# Minibinder swaps against a pufferfish S100-type protein

The target was an S100/CaBP-9k-type calcium binding subdomain domain-containing protein from Tetraodontidae, possibly just one domain of it.

Target sequence: MEQPSALEGAMMLLMGVFNKYAGTDERKDTLSKAEVKTLVEKEFPHFLQLGDKKEVEAMLMELMSQGDQEVDFCQFMCQVATLTIIGKAIFEQLEACPQ

Starting binder: SKKSKIIRVYFRLARDFQRDLTRIFKKGRETGDVEELRRALEEAFEKFQREIEDARVELANEN

Backbone model:
Amino acid sequence: MEQPSALEGAMMLLMGVFNKYAGTDERKDTLSKAEVKTLVEKEFPHFLQLGDKKEVEAMLMELMSQGDQEVDFCQFMCQVATLTIIGKAIFEQLEACPQ
Amino acid sequence: SKKSKIIRVYFRLARDFQRDLTRIFKKGRETGDVEELRRALEEAFEKFQREIEDARVELANEN
């Protein structure tokens, strides 16, 4: 059996992370707001270190949840993609302003 | 601080983009019009990328 490529491996990890947190209640195919909060706290430690931890956590919660609506896998993937895009922009901005 | 401002600016852009996507996907589900959905998504991505570049330039000019 051939190993999955790096990109295929990343995709499998994303699916695994979603399933890990979505399976904590009777609705195994969506994330509740509480499950999103747990995911943010456990899976984004380096984002939380970018600035004030409580402020960054609040911004992550606003991005990664849909108010009181549950988050399905499609929405989760959109949110992760968006976070990846701004993460790249933030990193590049901070390198351009070393002071 | 400048680092905190940079982070806040980009997170606001991300929030606005997610609101756009939510609206576009909801309309796509309601109409079933795949071509309109594709066009709207392309416009949203182009807007997001322009806003990111504009923010990059503006923040770089704010010593």

Every structure and every gain, loss or tie described here was computed, not measured.

## F11A, F48L, I52E, R56N

The calculation strongly disfavored this mutant relative to the starting design, the first incumbent. No reliable pose emerged. Binder F11, on helix 1, had nestled among target M59, L60, L83, I86 and I90, while F48, on helix 2, had covered target T82, I85 and I86. Shrinking both plausibly removed hydrophobic burial, though the other swaps may have contributed.

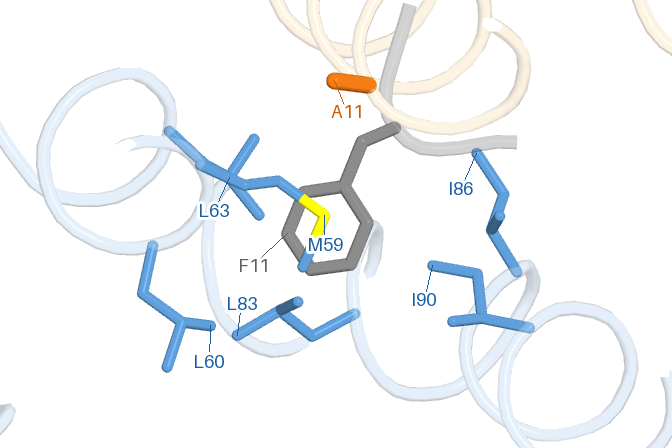
F11A near target M59, L60, L83, I86 and I90, with the old side chain gray, the new one orange and target residues blue. The close-ups each come from a single predicted structure, whose polar contacts are dashed; the text counts only contacts that most of the models share.

## K3R, Y10F, F11M, F48Y

This mutant ranked far lower. Its placement was uncertain, leaving only the old contacts as clues. Binder Y10 had lain against target I86, A89 and I90 and hydrogen-bonded to Q93, using a hydroxyl that phenylalanine lacks. F48Y also brought a polar group toward a largely nonpolar patch.

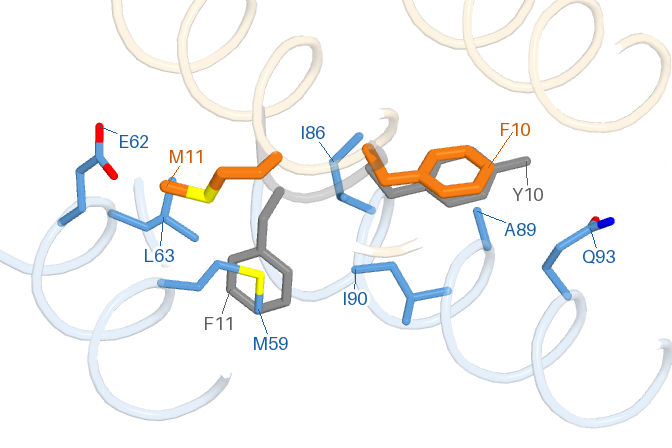
F11M and Y10F with target M59, I86, I90 and Q93.

## Q49L, N63Q

Predicted affinity was essentially unchanged, and the incumbent stayed. Binder position 49 made no lasting target contact with either side chain, and the new Q63, in the binder's terminal loop, only grazed target C97.

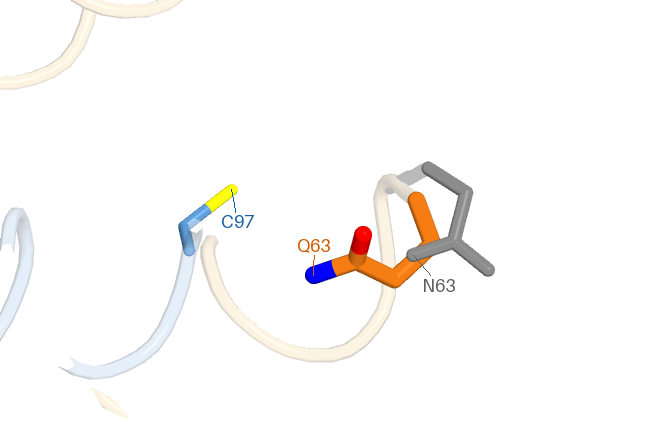
N63Q beside target C97.

## R8S, Y10H, I52L, L59E

These swaps were predicted to weaken binding. Binder R8 had formed a salt bridge with target E55 and rested on M59, whereas serine merely brushed M59. H10 kept the hydrogen bond to target Q93 but lost A89, and binder E59 gave up most of leucine's contact with Q93. Position 52 remained marginal. The losses probably added up.

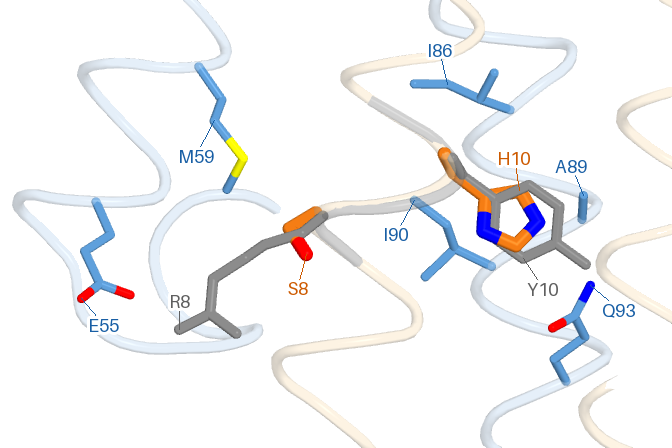
Y10H and R8S with target E55, M59, A89 and Q93.

## K3R, R56G

The mutant ranked level with the incumbent and was not kept. Like lysine, binder R3 hydrogen-bonded to the backbone of target L50 and leaned on L50 and L94. Binder position 56 bonded to target Q93 through its backbone, which glycine could still do. Binder Y10's hydrogen bond and L59's packing with Q93 disappeared without an evident net cost.

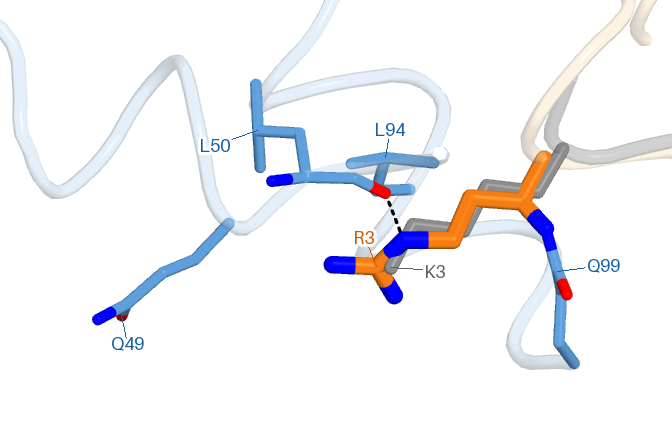
K3R near target L50 and L94.

## K3R, R15I

Predicted affinity increased, and this mutant became the incumbent. On binder helix 1, I15 traded arginine's salt bridge with target E62 for packing against E62 and L63. R3 retained the bond to target L50's backbone, though it packed only on L94. Since K3R had appeared in a tie, the added nonpolar contact of I15 was the likelier cause, but R15I was never tested alone.

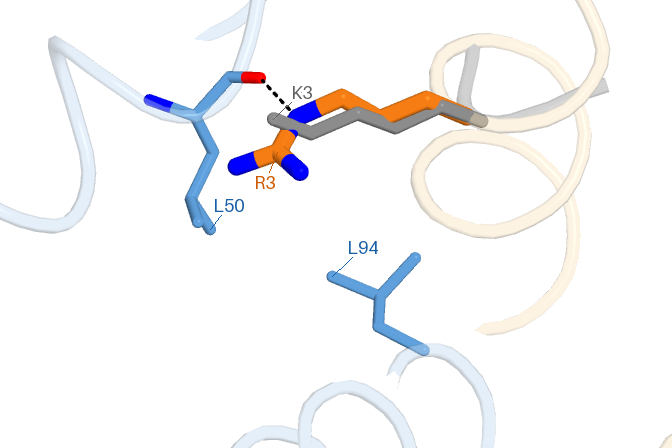
K3R with target L50 and L94.

## K2R, I7V, R12S, T22N

The calculation showed no clear preference, so the incumbent remained. Binder V7 touched target L50 as isoleucine had, and R2 lost a faint contact with target C97. S12 gave up a salt bridge to target E62, while N22 gained a hydrogen bond to target Q66. These polar changes may have cancelled, or simply mattered little.

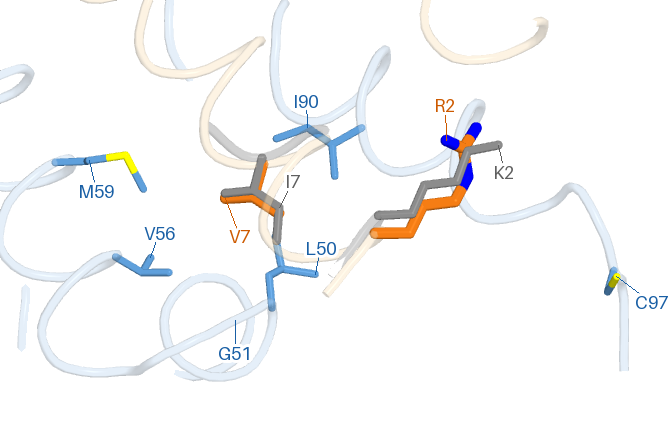
I7V and K2R with target L50, I90 and C97.

## R3I, A14Y, F17L, Q18E

A large destabilization of the complex was predicted. The mutant had no dependable binding mode. Binder A14 had sat against target L63 and I86, where tyrosine might not fit. Q18 had hydrogen-bonded to target T82 and the backbone of C78, and glutamate cannot donate to a backbone carbonyl. Isoleucine likewise could not reproduce R3's side-chain hydrogen bonding.

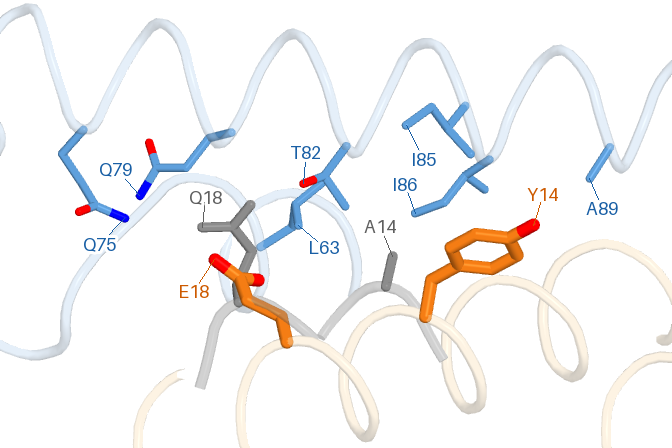
Q18E and A14Y among target L63, Q79, T82 and I86.

## F11L, V57I

The ranking hardly moved, and neither swap was kept. Binder L11 held on to target F47 and M59 but no longer reached L60, L83, I86 or I90. Binder I7 picked up I90, perhaps compensating in part. Position 57 stayed clear of the target.

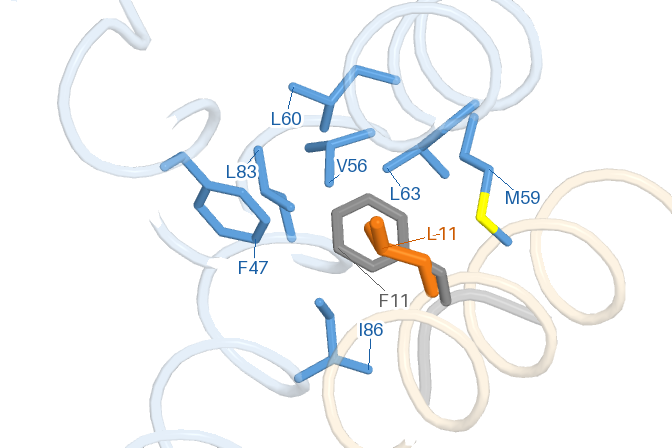
F11L with target F47, M59, L60, L83 and I86.

## F11L, T22H

Predicted affinity matched that of the incumbent, which was retained. Binder L11 and I7 behaved as before, suggesting that a sizeable aliphatic side chain could replace the ring. H22 hydrogen-bonded to target Q66 with no apparent benefit.

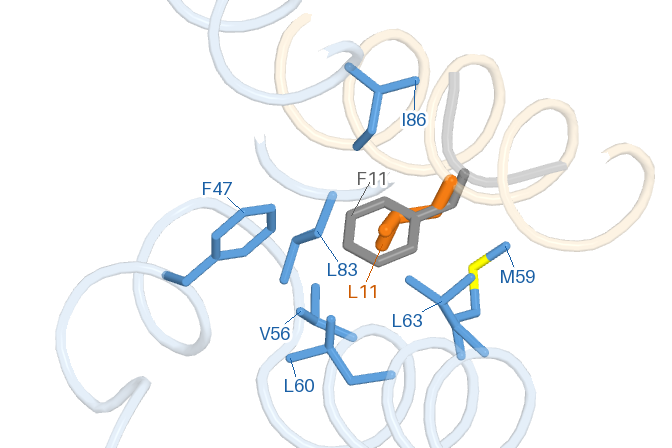
F11L near target F47, M59 and L60.

## I7V, F17Y, F25R, E35A

This mutant was favored by the calculation and became the incumbent. Binder F25 had made no lasting target contact, but R25 reached from helix 1 to hydrogen-bond with target Q75. V7 still met target L50, Y17 only skimmed T82, and A35 lay away from the interface. Binder Q18 lost its bond to target C78's backbone. The Q75 bond offered a plausible explanation, although no mutant isolated it.

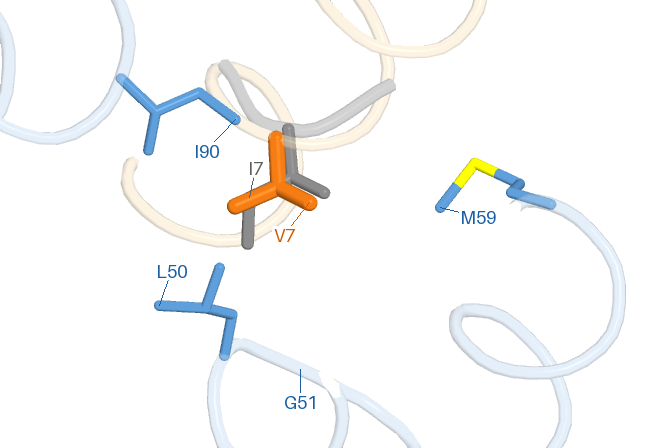
I7V beside target L50, M59 and I90.

## I6Q, F11D, I15Y, F48Q

Predicted affinity fell steeply. The binder could not be placed with confidence. Its I6 had packed against target Q93 and L94, and F11 and F48 had covered the target's hydrophobic surface. All became polar or charged, and burying aspartate at position 11 would be especially costly.

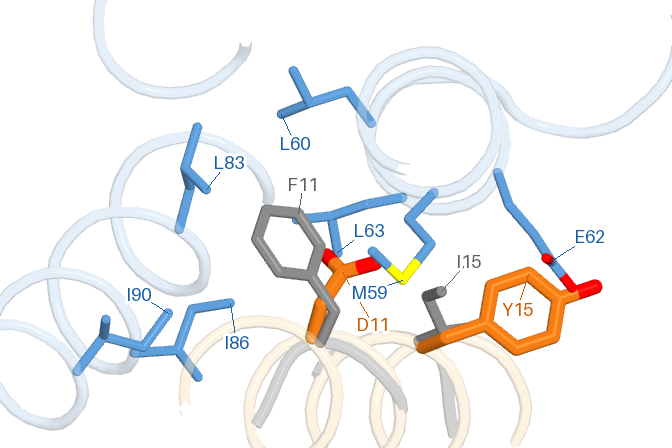
F11D and I15Y, overlaid on the earlier design's pose, with target M59, E62, L63 and I86.

## R3L, I6W, T22S, F48L

These swaps ranked far below the incumbent. Without a trustworthy pose, the cause remained open. Binder L3 had no side-chain donor for target L50's backbone, W6 might have crowded target Q93 and L94, and L48 offered less surface to target I85 and I86.

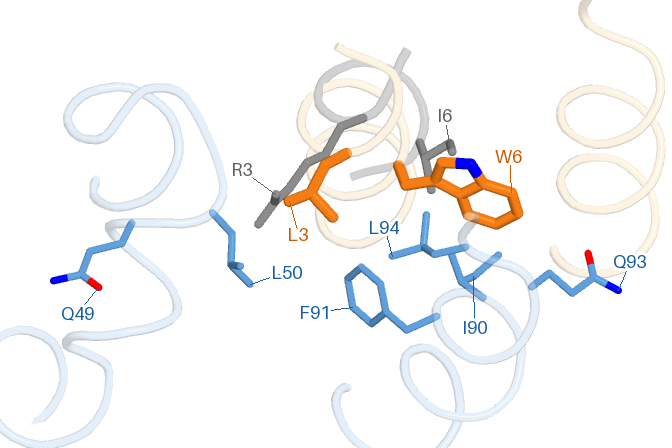
I6W and R3L near target L50, Q93 and L94.

## Q18N, T22Y, F48V, A60T

The calculation disfavored this mutant. Binder V48 lost phenylalanine's contacts with target T82, I85 and I86. The shorter N18 kept target L63 and Q75 but let go of Q79 and T82, and binder R56 lost its bond to Q93. New hydrogen bonds from N18, Y22 and T60 to target L63's backbone, Q69 and Q93, respectively, apparently could not make up the difference.

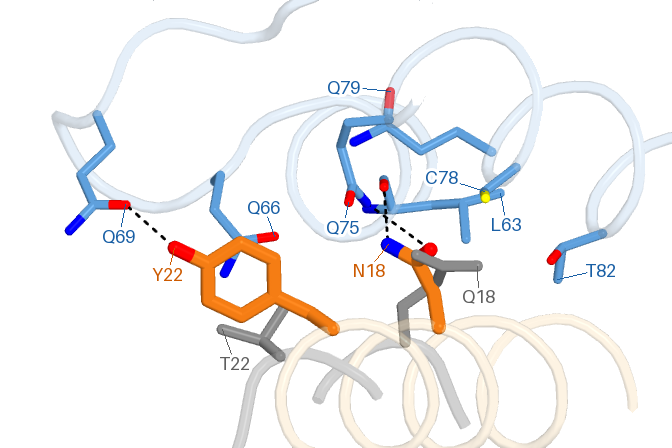
Q18N and T22Y with target L63, Q69, Q75, Q79 and T82.

## F11N, R25K

This pair was predicted to weaken binding greatly. Binder K25 preserved the hydrogen bond to target Q75, pointing to F11N as the probable cause. N11 touched only target M59, while binder Y10 lost target I86 and Q18 lost Q79. Asparagine is close to leucine in size, so its polarity seemed the main problem.

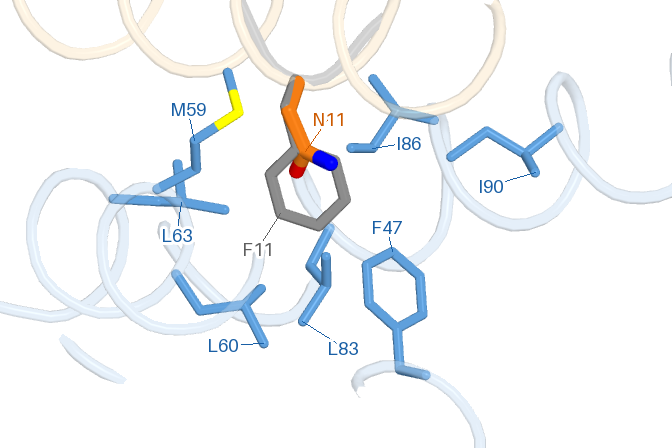
F11N among target F47, M59, L60, L83, I86 and I90.

## R8Y, A55E

The mutant ranked much lower. Binder Y8 still packed on target E55 and M59 and hydrogen-bonded to E55 and D52's backbone, but the salt bridge was gone. On helix 2, the binder's new E55 lost alanine's light touch on target Q93. Binder Y10 and R56 both lost their bonds to Q93, and R3 stopped packing on target L50. Making the binder more negative may also have suited this acidic target poorly.

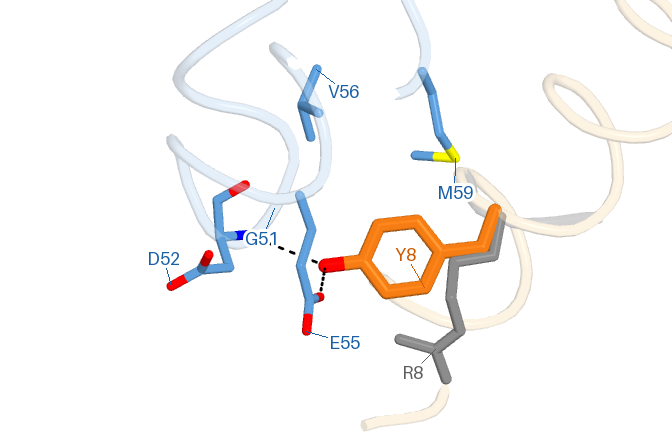
R8Y with target D52, E55 and M59.

## R3T, V7A, A14L, T22Q

These swaps were predicted to destabilize the complex severely. Binder T3 lost the hydrogen bond to target L50's backbone, A7 still touched L50, and Q22 left Q66. L14 added target T82, but its bulk may have displaced its neighbors: Y10 lost target I86, F11 shifted from L83 toward V56 and L63, and Q18 lost its bond to Q75.

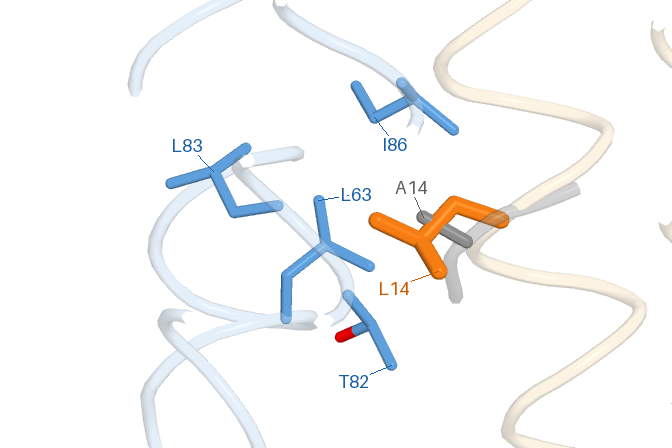
A14L with target L63, T82, L83 and I86.

## R3V, Y10F, F11V, Q18Y

Predicted affinity decreased sharply. Binder V3 and F10 lost their hydrogen bonds to target L50 and Q93, and V11 reached only target F47 and M59. Y18 bonded to target Q66 instead of Q75 and T82, and R25 also released Q75. Because L11 had tied with the same reduced packing, the lost hydrogen bonds probably contributed.

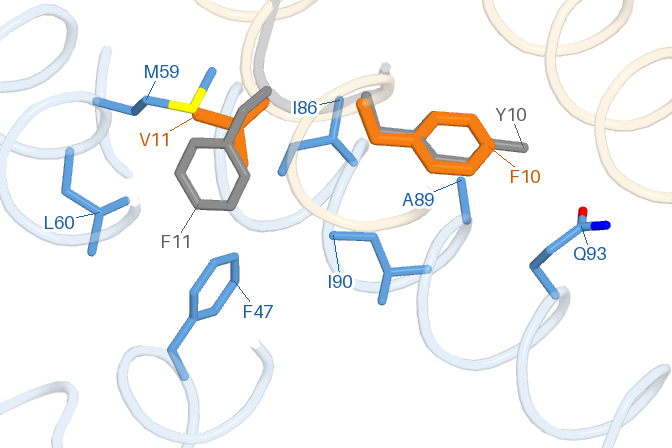
F11V and Y10F with target F47, M59, I86 and Q93.

## The final design and what the predictions favor

The last incumbent was the best overall, carrying K3R, I7V, R15I, F17Y, F25R and E35A. It ranked far higher than the start, with a confidently predicted interface.

Final binder: SKRSKIVRVYFRLAIDYQRDLTRIRKKGRETGDVAELRRALEEAFEKFQREIEDARVELANEN

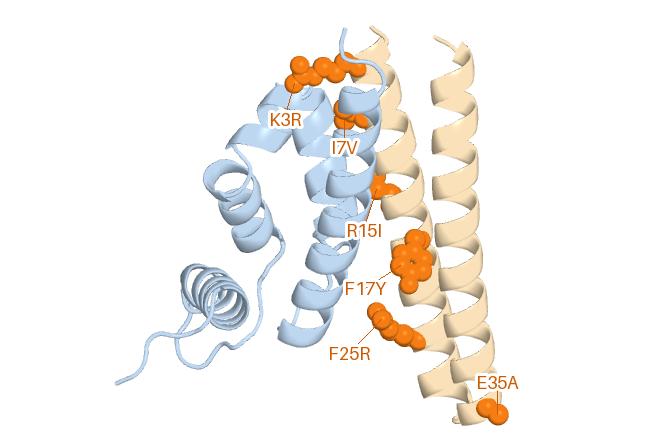
The whole final complex, with the target pale blue, the binder pale orange and side chains that differ from the start as orange spheres.

The predictions favored a hydrophobic center on binder helix 1. Position 11 suited phenylalanine or leucine, facing target F47 and M59. Around it lay I6 on target L94, valine or isoleucine at 7 on L50, a small A14 against L63 and I86, and I15 on M59 and L63. On helix 2, F48 covered target T82, I85 and I86, and every mutant replacing it ranked lower, always alongside other swaps.

Around that center, the calculation preferred polar side chains with the right reach: arginine or lysine at binder position 3 for target L50's backbone, R8 for E55, Y10 for Q93, Q18 for Q75 and T82, and R25 for Q75. New hydrogen bonds from position 22 brought no evident gain.

On these predictions, a binder should avoid small or polar residues at 11, bulk at 14, loss of the ring at 48, and loss of the long, basic side chains at 3 and 8. Because the swaps were always combined, each of these preferences remains an inference.